Scientist: The surface to be covered is a stretch of beta strands and adjoining loops on a MoaD/ThiS family protein from a Nitrospirota bacterium. The binder is a nanobody, numbered sequentially along its chain.

The target sequence is: MSVIVLIPAVFQNITGYKEKIECSSGSILDIINQLEGAFPGISEKLVEHGNIKKFINIYINDKDIRFLSRQNTVAKDGDIIMIIPAVSEG

The starting nanobody is: DVQLVESGGGLVQPGGSLRLSCAASESIISTSAIAWYRQGPGEQRELVAVILRSGHIWYADSVKGRFTISRDNAKNMVYLLMSNLRPEDTAVYYCNRGRSGPWGQGTQVTVSS

Predicted structure:
């Protein structure tokens, strides 16, 4: 048990309505790949060509990964990862 | 090295309300994400609510619409207002900065008629 990923409601249909998913520690991209392995279709909601989509915000605890190393930011044991759709046009 | 201290638990009837408090001896509350967890008898500790420094909030589905997490930076406190309590909310409640320790003693909430 390494990190907890909090899934926003708009993506929970892909995760079988699980609101939180436990993943192994690693980079955000590694964690997204773990999610895709368990819940096919979720990575296309989060990334495009290996980059986090612009309307998706990801926090490790209280730090926005855009001000760290983006998808290469490493989440460590005990971290809470929050995936937040940014304010969208719709 | 900063200890978070939980308080405000107690015995309450179903449908009742309680407000839990999470305090620190320093101003760490205003600079950290704070999470509430609970652990019922014989169960693993489960995440209930999270508030980020930015103000973004997450709730477990089991408590959405009934629990409200908030932060008062002037008082260096985070609160969990629990409304419309049910027997299944009975647990020891803990606050923490993420999942890593140290854990406090927690505060017992018992919902029983």
């Amino acid at each position: 048990m390494s990190v907890i990923v909090l899934i926003p409601a708009v993506f929970q249909n892909i995760t079988g309505y699980k609101e939180k998913i436990e993943c192994s520690s690693g980079s955000i991209l590694d964690i997204i790949n773990q999610l895709e392995g368990a819940f096919p279709g979720i990575s296309e909601k989060l990334v495009e060509h290996g980059n986090i989509k612009k309307f998706i915000n990801i926090y490790i605890n209280d730090k926005d990964i855009r001000f760290l190393s983006r998808q290469n930011t490493v989440a460590k044991d005990g971290d809470i990862i929050m995936i937040i759709p940014a304010v969208s046009e719709g | 090295d900063v200890q978070l201290v939980e308080s405000g638990g107690g015995l309450v009837q179903p449908g009742g309300s309680l407000r839990l408090s999470c305090a620190a001896s320093e101003s760490i509350i205003s600079t950290s994400a704070i999470a509430w967890y609970r652990q019922g008898p014989g169960e693993q500790r489960e995440l209930v609510a999270v508030i980020l420094r930015s103000g973004h909030i997450w709730y477990a589905d089991s408590v959405k619409g009934r629990f409200t997490i908030s932060r008062d930076n002037a008082k260096n406190m985070v609160y969990l207002l629990m409304s419309n309590l049910r027997p299944e909310d009975t647990a020891v409640y803990y606050c923490n900065r993420g999942r890593s320790g140290p854990w406090g003693q927690g505060t017992q909430v018992t919902v029983s008629s």

Colleague: The structures and binding effects are all predictions and may be mistaken. The starting nanobody has no reliable placement on the target.

Scientist: What do S32N and A33H in CDR1 do, together with R53S in CDR2?

Colleague: They are predicted to improve binding greatly, and this mutant becomes the baseline. It settles around the target's Asp62: His33 rests against target Asn61 and Asp62, hydrogen-bonding to the latter through its backbone. Ser53 bonds to that aspartate through both backbone and side chain, while Asn32 only grazes it. Donors suit a carboxylate, but no single mutation can take the credit.

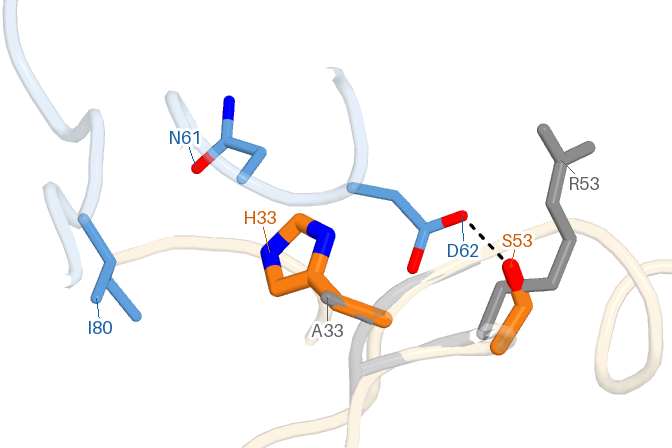
A33H and R53S by target Asn61, Asp62 and Ile80, with old side chains gray, new ones orange and target residues blue. The close-ups each come from a single predicted structure, whose polar contacts are dashed; the discussion ignores those that don't recur across predictions.

Scientist: What about L52G in CDR2?

Colleague: The modelled interaction gets much weaker. Leu52 lies against target Tyr59 and Met82. Glycine has no side chain to cover that hydrophobic patch, which may be why the mutant finds no dependable fit.

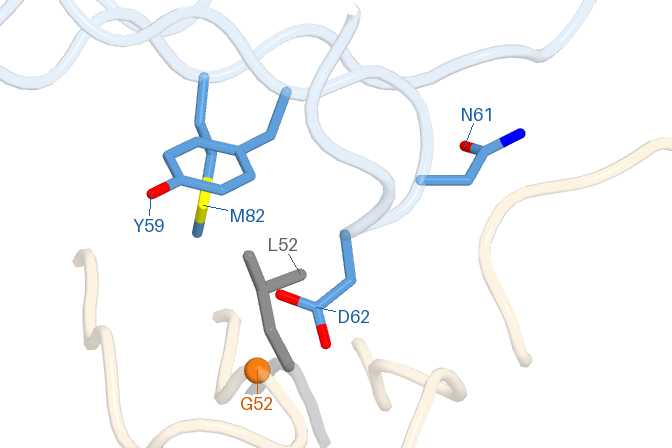
L52G by target Tyr59, Asn61, Asp62 and Met82.

Scientist: And L52N?

Colleague: It underperforms in silico. Asparagine keeps target Met82 but loses target Tyr59, and contacts shift elsewhere, costing binder Arg99 its salt bridge to target Glu22. A polar amide seems a poor substitute for leucine despite its similar size.

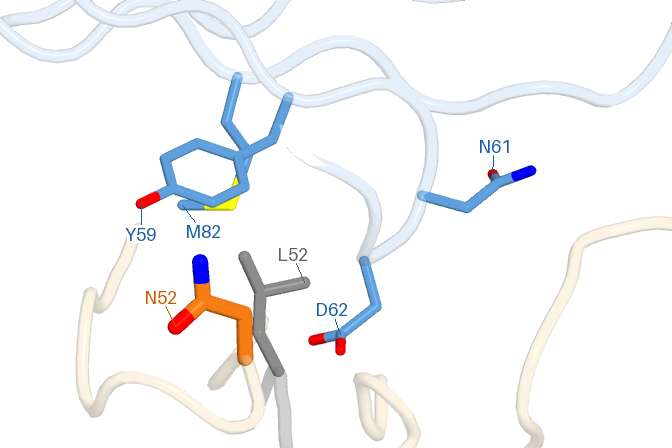
L52N by target Tyr59, Asn61, Asp62 and Met82.

Scientist: Suppose V50K and Y59G in CDR2 join R99K in CDR3?

Colleague: That is predicted to be very harmful. In the baseline, Val50 meets target Met82, the binder's Tyr59 brushes target Glu19, and Arg99 engages target Ser2, Ile4, Glu22 and Gly78. The mutant has no clear placement. Burying lysine beside methionine could be costly, though the effects cannot be separated.

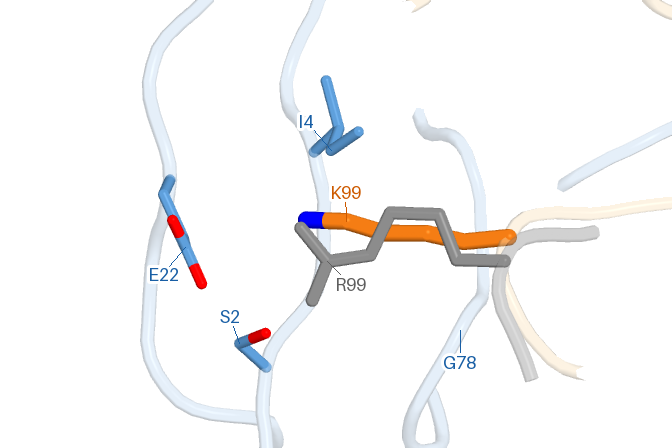
R99K overlaid on the baseline pose, by target Ser2, Ile4, Glu22 and Gly78.

Scientist: How do S53R, S54P and H56N fare, all in CDR2?

Colleague: They are predicted to impair binding severely, leaving the pose uncertain. They replace the serine bonded to target Asp62, the lightly engaged Ser54, and the histidine lying on target Tyr59 and Ile84. Proline might also distort the loop.

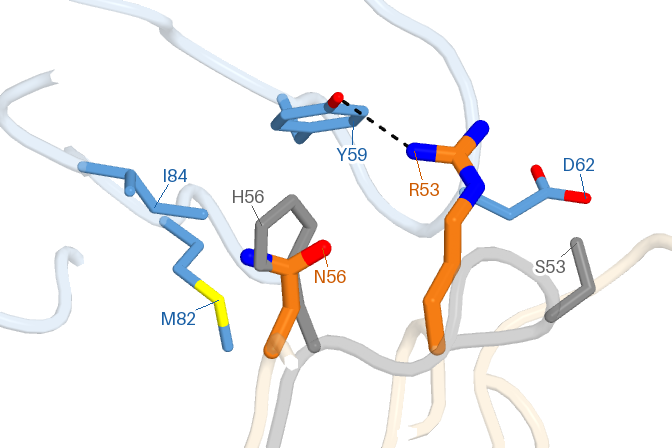
H56N and S53R by target Tyr59, Asp62, Met82 and Ile84.

Scientist: What does G98N do in CDR3?

Colleague: It outperforms in silico and joins the baseline. The contacts do not explain why: Gly98 skims target Gly78, Asn98 has no lasting partner on the target, and Arg99 loses its salt bridge to target Glu22.

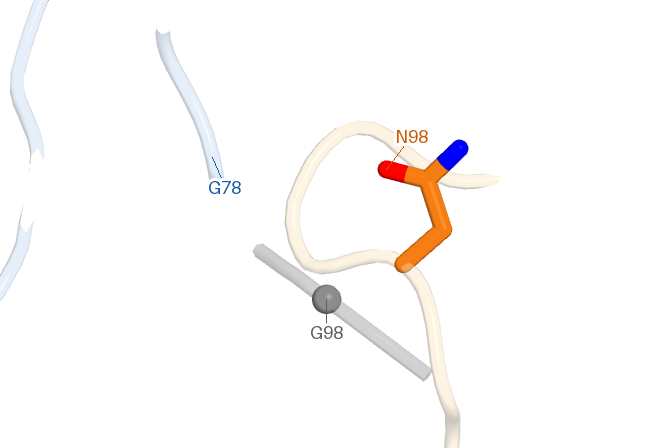
G98N by target Gly78.

Scientist: And H33S, H56V and R99F, one in each CDR?

Colleague: The modelled interaction weakens sharply, with no convincing pose. His33 holds target Asn61 and Asp62, His56 covers target Tyr59 and Ile84, and Arg99 bonds to the backbone of target Ser2. Disturbing all three regions together obscures which loss matters most.

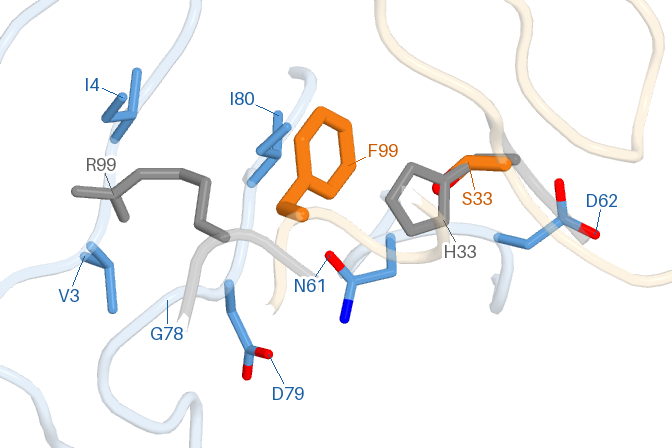
R99F and H33S overlaid on the baseline pose, by target Ile4, Asn61, Asp62, Gly78 and Ile80.

Scientist: What about S53D alone?

Colleague: It is predicted to be very harmful. Serine's hydrogen bonds to target Asp62 disappear, and the new aspartate presses against that same negative residue. Repulsion probably compounds the lost bonds.

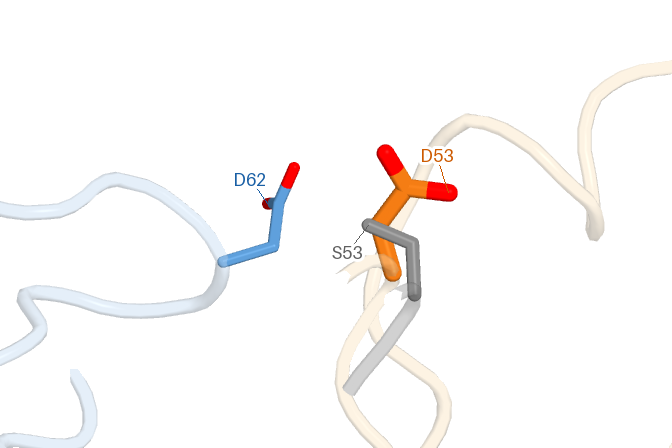
S53D by target Asp62.

Scientist: What happens with H56L, W58N and R99T?

Colleague: This mutant underperforms badly in silico and cannot be placed reliably. Besides changing His56 and Arg99, it removes CDR2's Trp58, whose broad ring spans target Leu6, Glu19 and Lys20. Asparagine is unlikely to cover as much, although the blame may be shared.

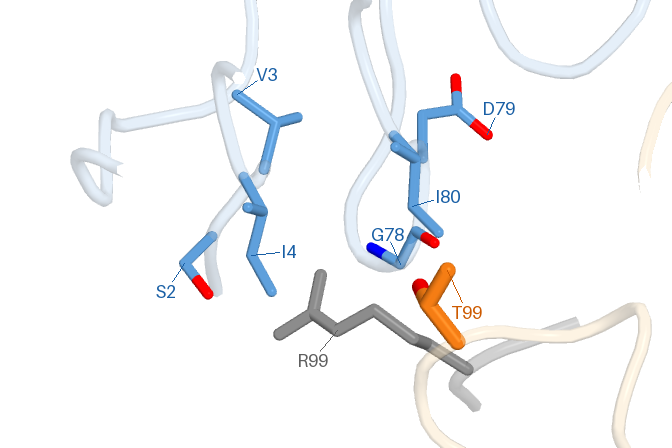
R99T overlaid on the baseline pose, by target Ser2, Ile4, Gly78 and Ile80.

Scientist: And S100N in CDR3?

Colleague: It is predicted to be harmless but no real gain, so serine stays. Ser100 lightly touches target Asp77 and Gly78, whereas asparagine bonds to that aspartate's backbone and side chain. Those bonds may merely replace bonds to water.

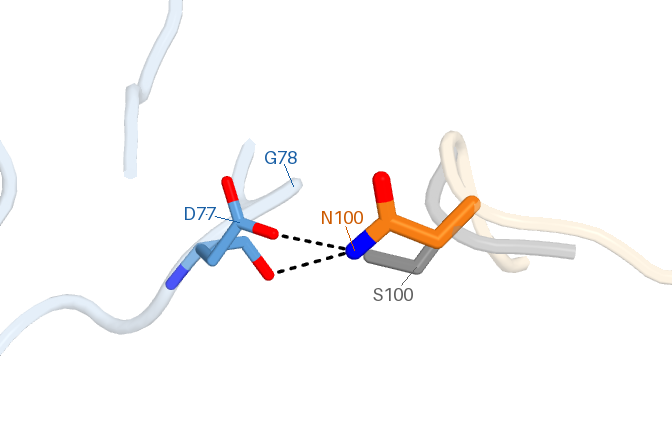
S100N by target Asp77 and Gly78.

Scientist: How about A35D in CDR1, with V50L and S100R?

Colleague: Together they are predicted to impair binding greatly. Leu50 still meets target Met82, and Arg100 bonds to the backbone of target Asp77. Framework Leu47 trades contact with target Ile80 for a bond to target Lys20. Asp35, like alanine, grazes target Ile80, and a charge beside that hydrophobic residue is one plausible cause.

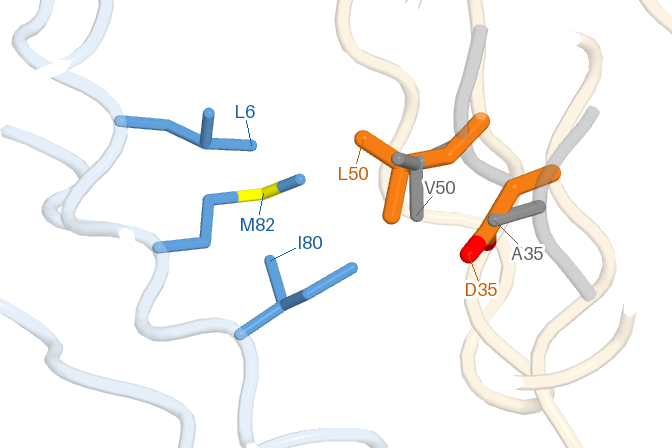
V50L and A35D by target Leu6, Ile80 and Met82.

Scientist: What does R99Y do by itself?

Colleague: The modelled interaction gets far weaker and loses its defined pose. Arg99 bonds to the backbone of target Ser2 while lying along target Ile4, Gly78 and Ile80. A rigid ring apparently cannot replace that flexible stalk and hydrogen-bonding tip.

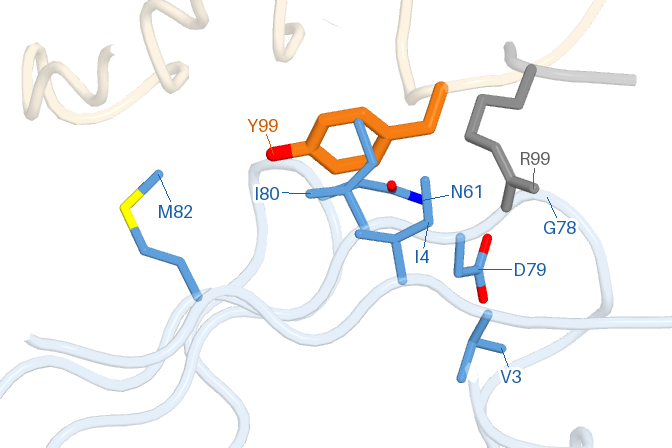
R99Y overlaid on the baseline pose, by target Ile4, Asn61, Gly78 and Ile80.

Scientist: And S54H in CDR2?

Colleague: It performs about equally in silico and is not kept. Ser54 hardly reaches target Tyr59. His54 rests on that ring, but His56 leaves it for target Met82, so the changes may cancel.

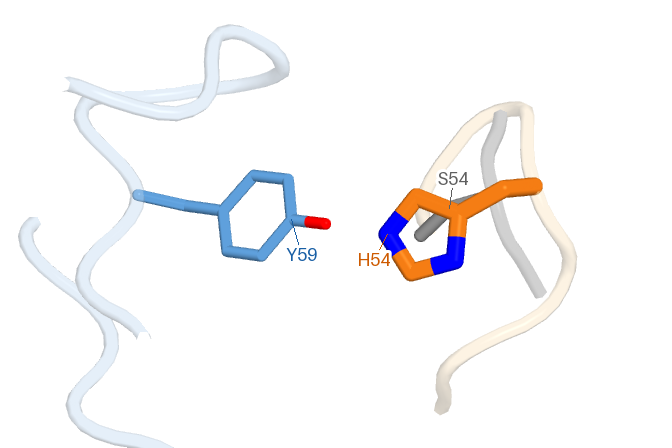
S54H by target Tyr59.

Scientist: What of A35L, L52Y and Y59Q?

Colleague: They are predicted to be highly damaging, with no settled pose. Ala35 sits near target Ile80 and Leu52 already fits against target Tyr59 and Met82, so larger side chains may crowd the interface. The binder's Tyr59 only brushes target Glu19, but its replacement could contribute.

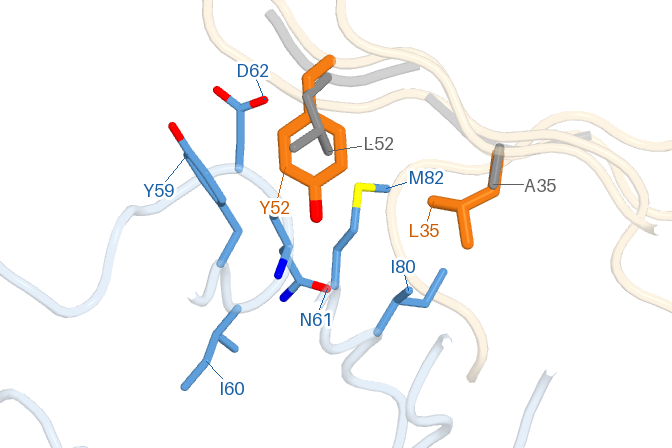
L52Y and A35L overlaid on the baseline pose, by target Tyr59, Asp62, Ile80 and Met82.

Scientist: How does L52T compare with the baseline?

Colleague: It underperforms by a wide margin in silico. Threonine retains target Met82, but both it and His56 lose target Tyr59. Together with glycine and asparagine, this suggests that leucine's hydrophobic reach matters.

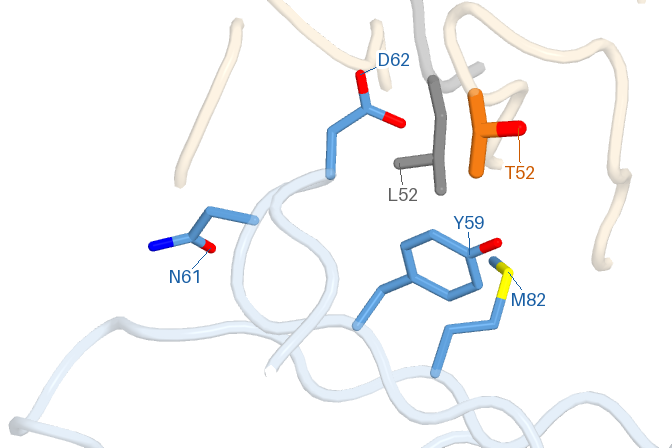
L52T by target Tyr59, Asn61, Asp62 and Met82.

Scientist: What about H56I?

Colleague: It is predicted to be helpful and enters the baseline. Isoleucine covers target Tyr59 and Ile84 as histidine does, perhaps matching their hydrophobic surfaces better. The framework also gains a hold on target Lys20, through a salt bridge from Glu46 and a backbone hydrogen bond from Leu47.

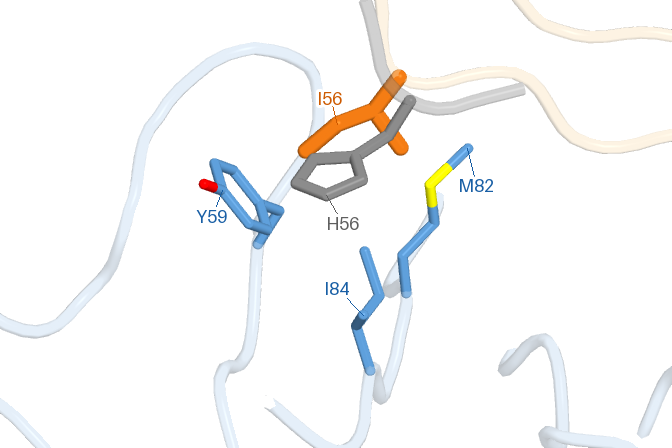
H56I by target Tyr59, Met82 and Ile84.

Scientist: And N32Y in CDR1?

Colleague: The modelled interaction gets weaker. Either side chain only skims target Asp62, but neighbouring His33 loses its backbone bond to that aspartate. The bulky ring may nudge the loop out of position.

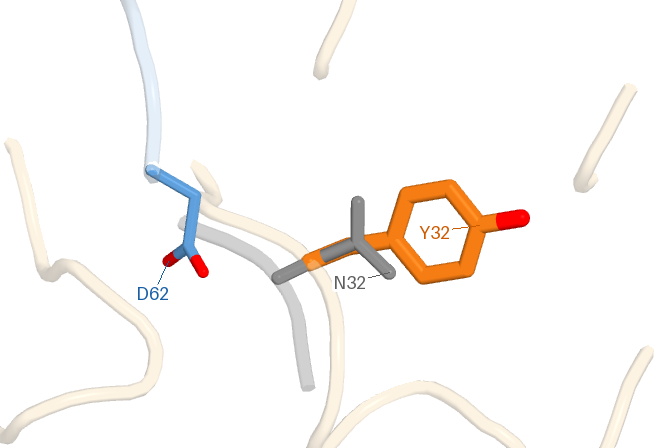
N32Y by target Asp62.

Scientist: What do T31N and I34M in CDR1 do alongside I57T in CDR2?

Colleague: They are predicted to impair binding. Position 31 grazes target Asp62 before and after, and the other two make no steady target contact. The effect may be indirect, since Arg99 stops resting on target Gly78 and Ser100 loses a bond it now makes to the backbone of target Asp77.

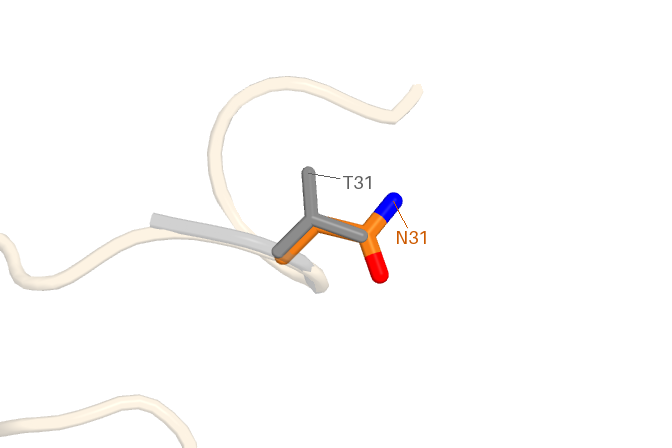
T31N, with no target residue near enough to draw.

Scientist: And S53E, I56M and R99T?

Colleague: That mutant underperforms heavily in silico and has no trustworthy placement. Glutamate replaces the serine bonded to target Asp62, plausibly causing repulsion. Changing Ile56 on target Tyr59 and Ile84, and shortening the side chain that reaches target Ser2, could add to the harm.

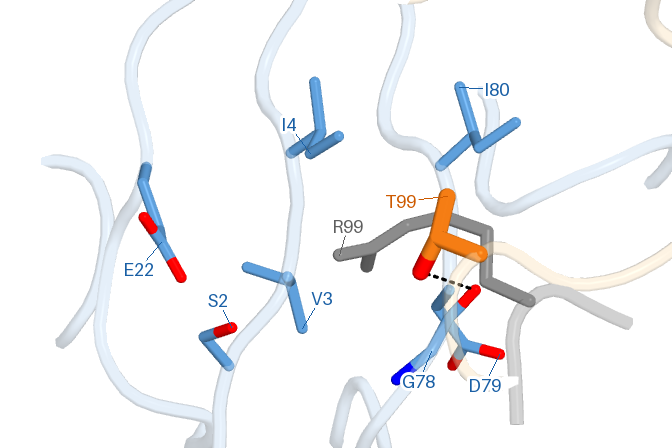
R99T by target Ser2, Ile4, Glu22, Gly78 and Ile80.

Scientist: Which design comes out best overall?

Colleague: The one carrying S32N, A33H, R53S, H56I and G98N. It has a confidently modelled interface and far outperforms the start in silico.

Its sequence is: DVQLVESGGGLVQPGGSLRLSCAASESIISTNHIAWYRQGPGEQRELVAVILSSGIIWYADSVKGRFTISRDNAKNMVYLLMSNLRPEDTAVYYCNRNRSGPWGQGTQVTVSS

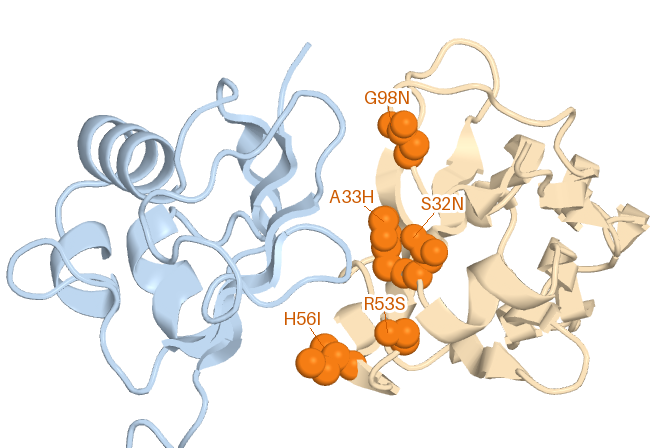
The whole final complex, with the target pale blue, the binder pale orange and side chains that differ from the start as orange spheres.

Scientist: So what does this target want from a binder?

Colleague: The predictions favor hydrogen-bond donors around target Asp62, supplied by His33's backbone and a small, neutral Ser53. They favor aliphatic side chains over target Tyr59, Met82 and Ile84, especially Leu52 and Ile56, with Val50 alongside. Long, flexible Arg99 suits the region of target Ser2, Ile4 and Gly78, even without its salt bridge. Trp58, Leu47 and Glu46 cover the area around target Leu6 and Lys20, though no mutant isolates their roles. The predictions argue against an acid at binder position 53, a smaller or polar residue at 52, and tyrosine at 32 or 99.